Nanobody mutations at the active-site cleft of peptide deformylase

The active-site cleft of bacterial peptide deformylase, the enzyme that removes the formyl group from new proteins, sets a mixed chemical problem. Nonpolar side chains lie beside acidic and basic ones, and loops expose backbone groups that give up water when a binder covers them. Here a nanobody is mutated against this site, each design being built on the best design so far. All structures and outcomes are computed by comparing predicted interfaces, and none is measured.

Target sequence: MPKLLNIITHPNEILREKSVVIKKTDILKLEMKKLCEDMTLTMLEKDGVGLAAPQIGKNIRLAVVNTKSGPLHIFNPEIVKFSWTKEWGEEGCLSVPGVFGQVKRSKTIICNYTDKEGAPQSIEVSGLMARVFQHEIDHLDGILFIDKAKKIK

Starting nanobody: QVQLVESGGGLVQPGGSLRLSCAASGFDISTYILAWFRQAPGKEREGVSWLSAIGGTTTYVDSVKDRFTISRHNANNTVYLQMNMLKPEDTAIYYCAAGSAFGGRRKELQYLYWGQGTQVTVSS

Here is the predicted structure of the unmutated complex.
Amino acid sequence: MPKLLNIITHPNEILREKSVVIKKTDILKLEMKKLCEDMTLTMLEKDGVGLAAPQIGKNIRLAVVNTKSGPLHIFNPEIVKFSWTKEWGEEGCLSVPGVFGQVKRSKTIICNYTDKEGAPQSIEVSGLMARVFQHEIDHLDGILFIDKAKKIK
Amino acid sequence: QVQLVESGGGLVQPGGSLRLSCAASGFDISTYILAWFRQAPGKEREGVSWLSAIGGTTTYVDSVKDRFTISRHNANNTVYLQMNMLKPEDTAIYYCAAGSAFGGRRKELQYLYWGQGTQVTVSS
């Protein structure tokens, strides 16, 4: 049964650490599948558009993002192309409750990642989805949206 | 200028229906979490319904479940609350709110744009 995980909040140091790459063999383990289920439940119960593993206390390169087709787990994500065109947008974070700000992100990105079956994938996303990917991948590098935000409220 | 403006409140008998509207200007509602809150006399403001930014998932508190329906019309930049089978305990000022898609939905802290409210009174 999936469990609701506790969200780690700023200024906890784990949010600032660079997450470690996950070996393919570890992706396929039952404990990793359970973690993915728990992160998905946690994201959905908190009505989040994404959740990165550091936010639940795990220093590994894993995030889950909510898409129109359902939750997507991205292991070892790497953005390989950023569009020239950038746009400002409102961001907040489950790990920085009550704080919002405008963040400038690329409108379109191409992201390579490993899926939960261990297969390599490439995805092109734009708009809100591109923003979500950039936001969650920043978490894996110890970067919070407040580092980039303007007009913080 | 960012603004949310509620309308559609009023006096209604128990068992009746009202439809609240919330018109947004100065921002595009399509990428925000949208919510309705209410504040009854002498009570803390509480959330009653939420509409997710992605996927259109709706959530309701138990006391209004199956009676209230939140929806949005992105082309008109408007969010709605259909309230059916109204009870005296639904009497409150109703507020429309918009929050960041990233911030979660349930606490007032997560919402950055608020309307001024519209009164709903349910009495015989």

Numbering is sequential along each chain, with no antibody scheme. In the starting model, the nanobody's CDR3 places F102 in a pocket formed by target V49, E91, G92, R131, V132 and H135. I54 in CDR2 rests on a mostly nonpolar patch, while T31 and Y32 in CDR1 meet target L128 and E90, respectively.

The first design combines G103P and Y113N in CDR3, and its predicted binding strength is lower than that of the start. Beforehand, G103 only grazes target G92, C93 and L94, and Y113 grazes target E90 and K153. The variant cannot be placed reliably on the target. Proline may forbid a backbone shape that glycine allows, but this pair does not separate the two mutations.

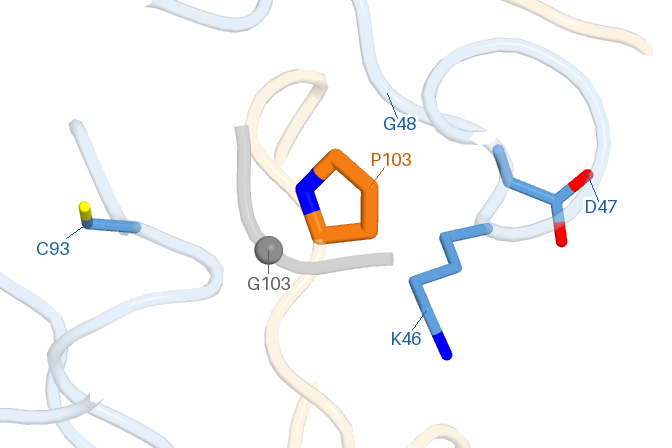
G103P near target K46, D47, G48 and C93, with the old side chain gray, the new one orange and target residues blue. Dashes in these pictures mark polar contacts in a single prediction; some don't hold up in repeat predictions, and the text doesn't count them.

When Y113A is modeled alone, the stability of the complex is about unchanged. Alanine has no lasting contact with the target. Binder Y32 leaves target E90 and binder S100 loses its hydrogen bond to target G92, while binder R106 reaches target D47. The ring at 113 seems dispensable, and the start remains the best design so far.

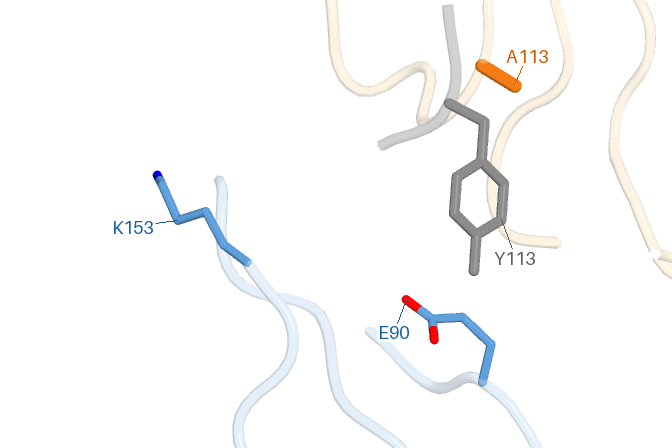
Y113A beside target E90 and K153.

In the predictions, F102Y with Y113D appears to compromise binding severely. The pocket contacts of F102 give way to a complex with no dependable arrangement. The added hydroxyl may be hard to bury, or the aspartate may be repelled by target E90. Either could be responsible, and neither is kept.

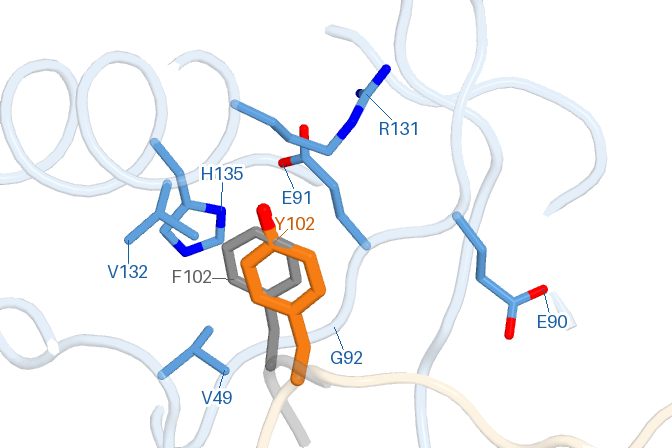
F102Y among target V49, E91, G92, R131, V132 and H135.

Predicted binding strength for the CDR3 variant R106H seems level with the best design so far. Arginine only brushes target E45, whereas histidine hydrogen-bonds to that residue's backbone and lies against target K46. The added contacts bring no evident benefit, so arginine stays.

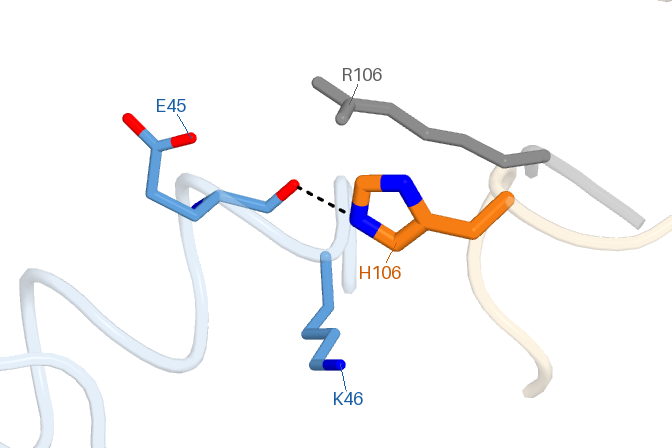
R106H beside target E45 and K46.

When S100W is modeled in CDR3, the complex is greatly destabilized. The binder's serine hydrogen-bonds to the backbone of target G92 and sits against target F100. With tryptophan, no convincing binding mode emerges, which suggests that there is too little room for an indole ring.

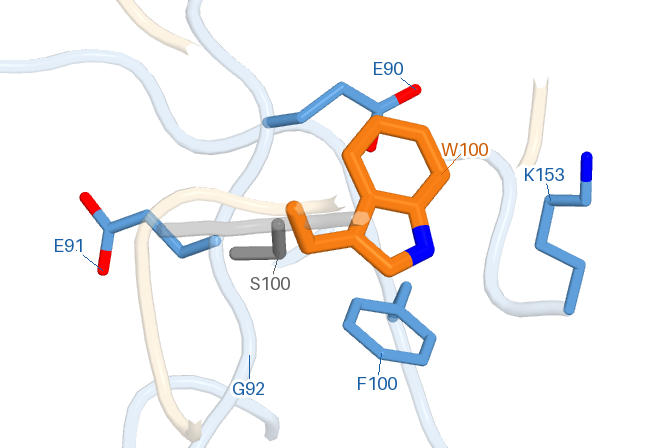
S100W with target E90, E91, G92, F100 and K153.

By computation, F102L appears to be neutral. Leucine keeps the pocket contacts except that with target G92. Binder S100 adds a hydrogen bond to the backbone of target E90 and touches target E91, and binder A101 meets target L128. The pocket apparently accepts an aliphatic hydrophobe as well as a ring, though F102 is retained.

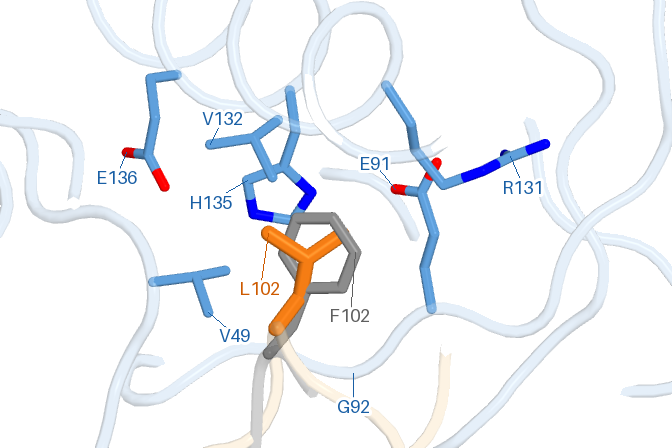
F102L among target V49, E91, G92, R131, V132, H135 and E136.

For Y32R in CDR1, expected binding strength is about that of the best design so far. Tyrosine's packing against target E90 becomes a salt bridge, and binder Q110 meets target F100, but binder S100 loses its hydrogen bond to target G92. The ion pair may only repay the cost of taking its charges out of water. The mutation is not adopted.

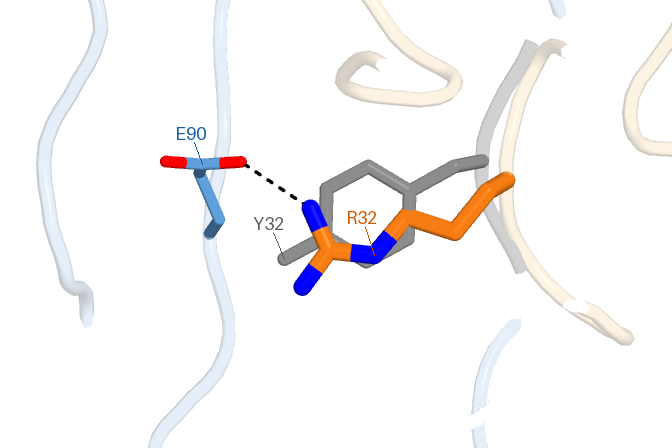
Y32R beside target E90.

Modeling G104D in CDR3 gives a strongly stabilized complex. Glycine has only glancing contact with target K46, D47 and L94, while aspartate forms a salt bridge with K46. Binder I54 also gains target N66, and binder Y32 loses target E90. The charge pairing is a likely cause, perhaps helped by a less flexible loop. G104D is carried forward.

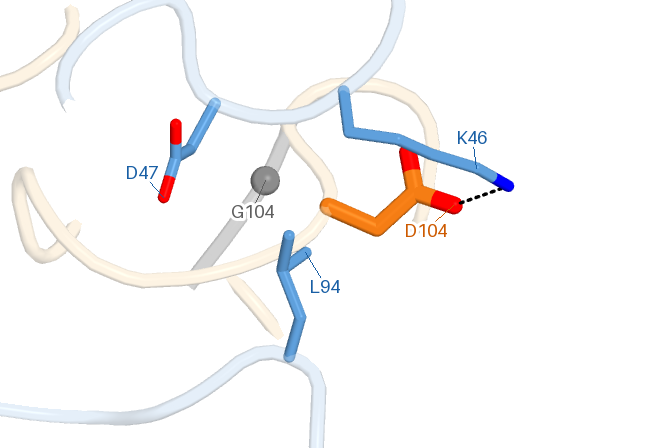
G104D with target K46, D47 and L94.

On that background, L112F in CDR3 is predicted to boost binding. Like leucine, phenylalanine lies against target E90 and F100, and it also reaches target K153. The broader contact plausibly outweighs the loss of the hydrogen bond from binder S100 to target G92. The best design so far now carries G104D and L112F.

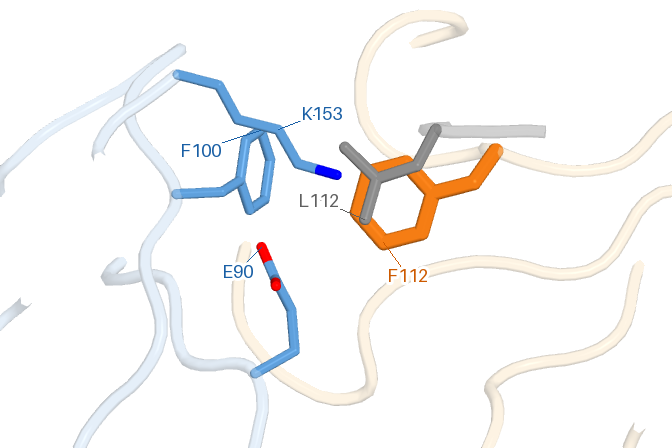
L112F with target E90, F100 and K153.

Computed binding strength for A101V in CDR3 is lower than for the best design so far. Alanine touches target L128 in this background, whereas valine touches target V49. Binder F102 loses its own contact with V49, although binder S52 gains a hydrogen bond to the backbone of target G48. The branched side chain may crowd its neighbor at the pocket, and alanine stays.

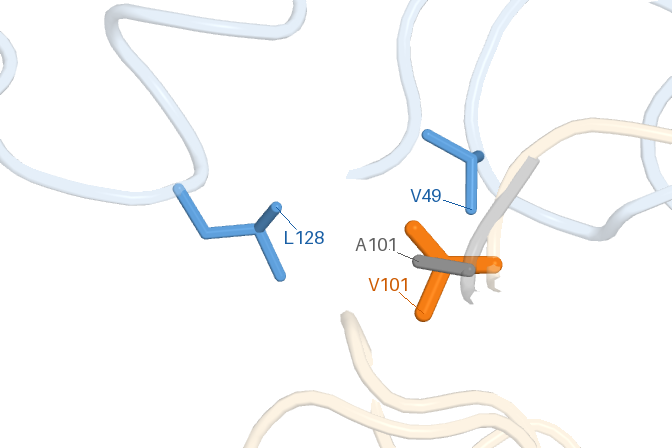
A101V with target V49 and L128.

When the CDR3 mutations L109T and F112P are modeled together, the complex is sharply destabilized. Position 109 makes only faint contact before and after. Proline at 112 keeps target F100 but gives up E90 and K153, and binder I54 and T57 lose hydrogen bonds to target N66. Regained contacts of binder S100 and R105 with target G92 and D47, respectively, do not compensate. Proline could be reshaping the loop, but its effect is not isolated.

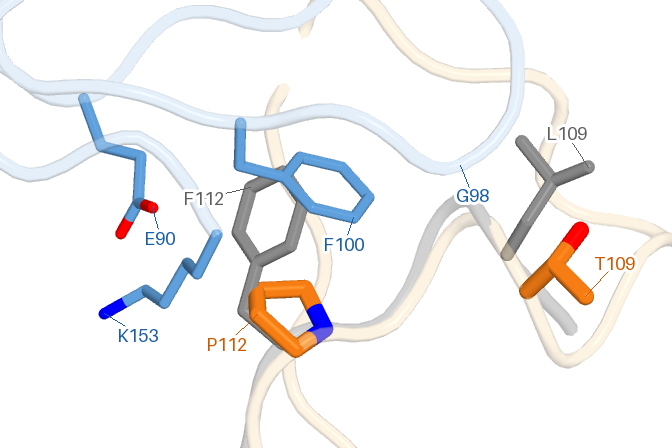
F112P and L109T in an overlay of the two designs, with target E90, G98, F100 and K153.

In the predictions, Q110Y with F112L, both in CDR3, appears to boost binding. Glutamine lies against target F100, while tyrosine rests on target L94 and P97 and hydrogen-bonds to the L94 backbone. Leucine at 112 gives up target K153. Elsewhere, binder I33 gains target D47, binder I54 gains target K68 and binder S100 recovers its bond to target G92, while binder I54 and T57 lose target N66.

Because F112L restores the original leucine, this design differs from the earlier G104D design only by Q110Y, which points to tyrosine as the source of the gain. A ring tipped with a hydroxyl would suit nonpolar side chains next to exposed backbone. The best design so far now carries G104D and Q110Y.

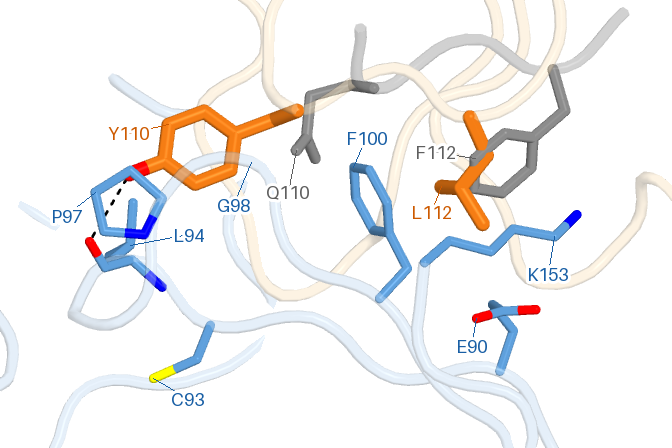
F112L and Q110Y with target E90, L94, P97, F100 and K153.

With G103P alone on this background, predicted binding strength is far lower than for the best design so far. Glycine just skims target K46, G48 and L94, yet the proline variant has no reliable placement. Such light contacts do not explain the loss, so the loop probably needs glycine's small size or backbone freedom.

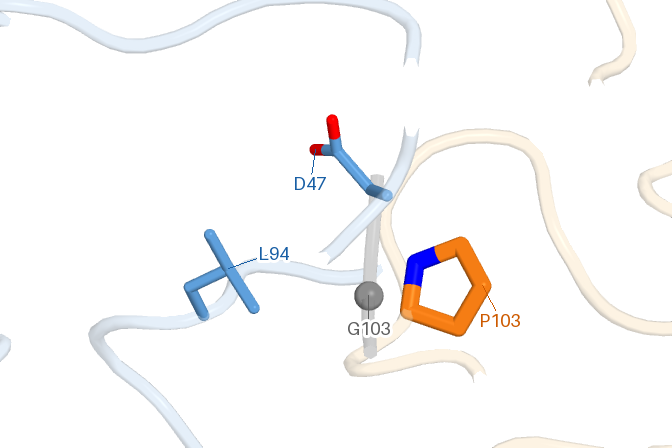
G103P beside target D47 and L94.

When F102S is modeled, the complex is heavily destabilized. Serine preserves the main-chain hydrogen bond to target L94 but none of phenylalanine's packing, and binder R105 loses its salt bridge with target D47. Given that leucine is tolerated in the starting background, the pocket seems to need nonpolar bulk.

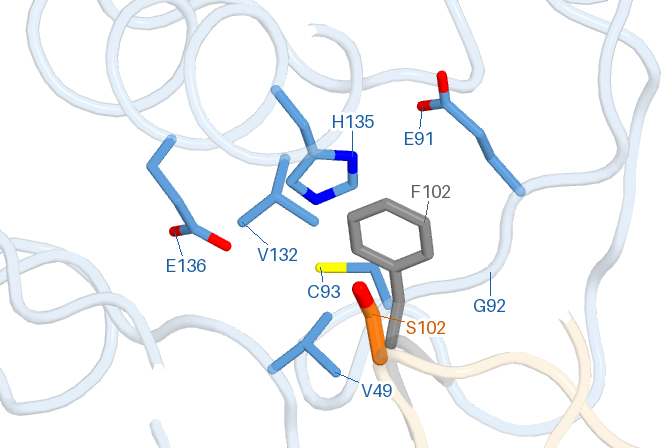
F102S among target V49, E91, G92, C93, V132, H135 and E136.

Y32E together with S100T is computed to compromise binding badly. Beforehand, binder Y32 lies against target E90, and binder S100 engages target G92 and F100. Afterward the arrangement is too uncertain to read. Glutamate may be repelled by E90, and threonine's extra methyl may crowd a tight site, but their shares are unknown.

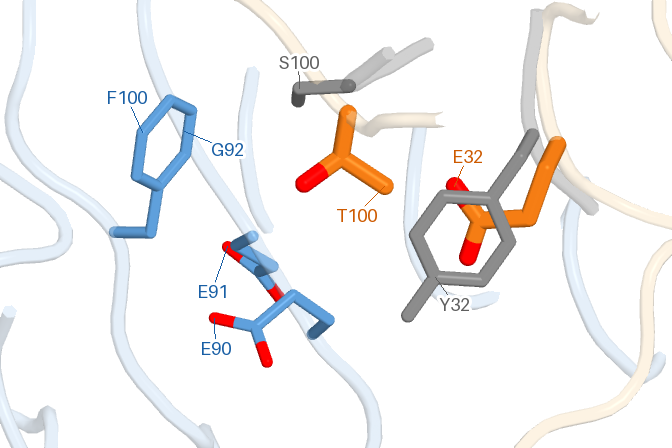
S100T and Y32E in an overlay of the two designs, with target E90, E91, G92 and F100.

Expected binding strength for F102M with R105D in CDR3 is far below that of the best design so far. R105 hydrogen-bonds to the backbone of target E45 and K46 and pairs with target D47, so aspartate would put like charges together. Methionine simultaneously replaces the ring in the pocket. The variant yields no trustworthy complex, and the loss cannot be assigned to either mutation.

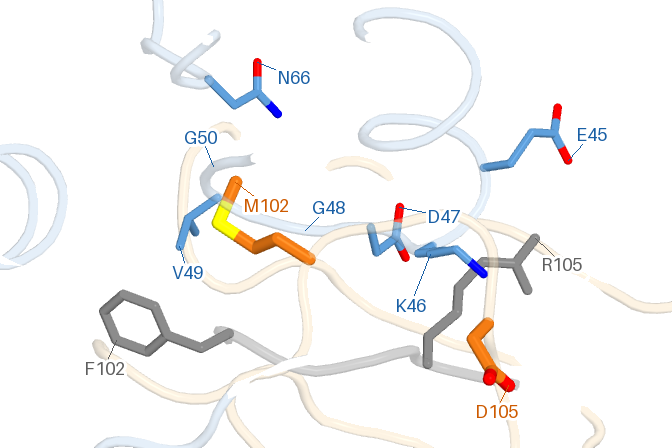
F102M and R105D in an overlay of the two designs, with target E45, K46, D47, G48 and V49.

Modeling I54N in CDR2 with L112I in CDR3 destabilizes the complex. I54 covers target V49, T67, K68, L128 and M129, whereas asparagine holds no persistent contact. Isoleucine at 112 keeps leucine's contacts with target E90 and F100. The vacated patch is therefore the likelier cause, although I54N is not tested alone.

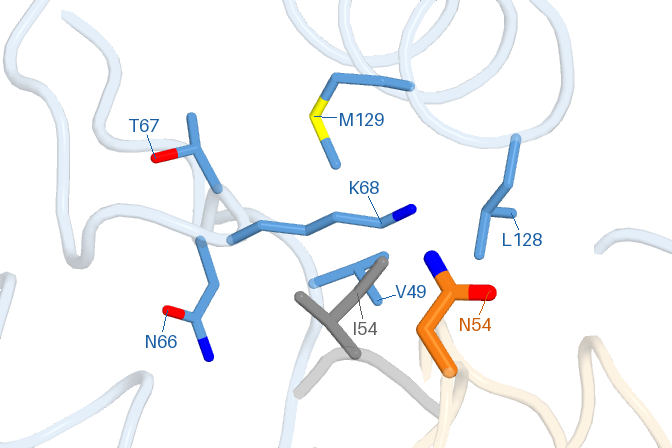
I54N with target V49, N66, T67, K68, L128 and M129.

In the predictions, R106E with L112I appears to be neutral. Binder R106 sits near the like charge of target K46, and glutamate removes that repulsion without forming a lasting contact. Isoleucine at 112 adds target K153 to E90 and F100. These apparent gains make no clear difference, and neither mutation is kept.

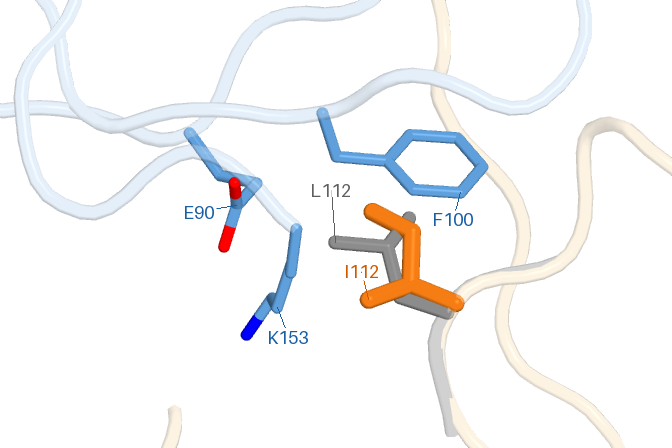
L112I with target E90, F100 and K153.

The best design overall carries G104D and Q110Y. It is predicted to bind far better than the start, and its interface is modeled with confidence.

Final nanobody: QVQLVESGGGLVQPGGSLRLSCAASGFDISTYILAWFRQAPGKEREGVSWLSAIGGTTTYVDSVKDRFTISRHNANNTVYLQMNMLKPEDTAIYYCAAGSAFGDRRKELYYLYWGQGTQVTVSS

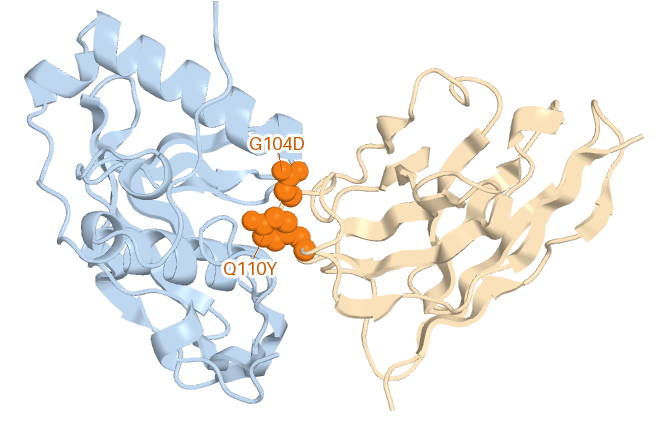
The whole final complex, with the target pale blue, the binder pale orange and the side chains that differ from the start as orange spheres.

The predictions favor a binder that fills the pocket with a sizable hydrophobe at 102, phenylalanine or leucine, and covers the patch around target V49, L128 and M129 with a nonpolar residue at 54. They favor aspartate at 104 opposite target K46 and tyrosine at 110 against target L94 and P97, and they are consistent with keeping arginine at 105 opposite target D47. Position 112 suits leucine, phenylalanine or probably isoleucine, while 106 and 113 seem to contribute little.

They also favor keeping binder S100, A101 and G103 small. The things to avoid are added bulk at 100 or 101, proline at 103 and a small polar residue at 102. Acids at 32 or 105, tyrosine at 102, asparagine at 54 and proline at 112 are suspect too, though only on the evidence of paired mutations.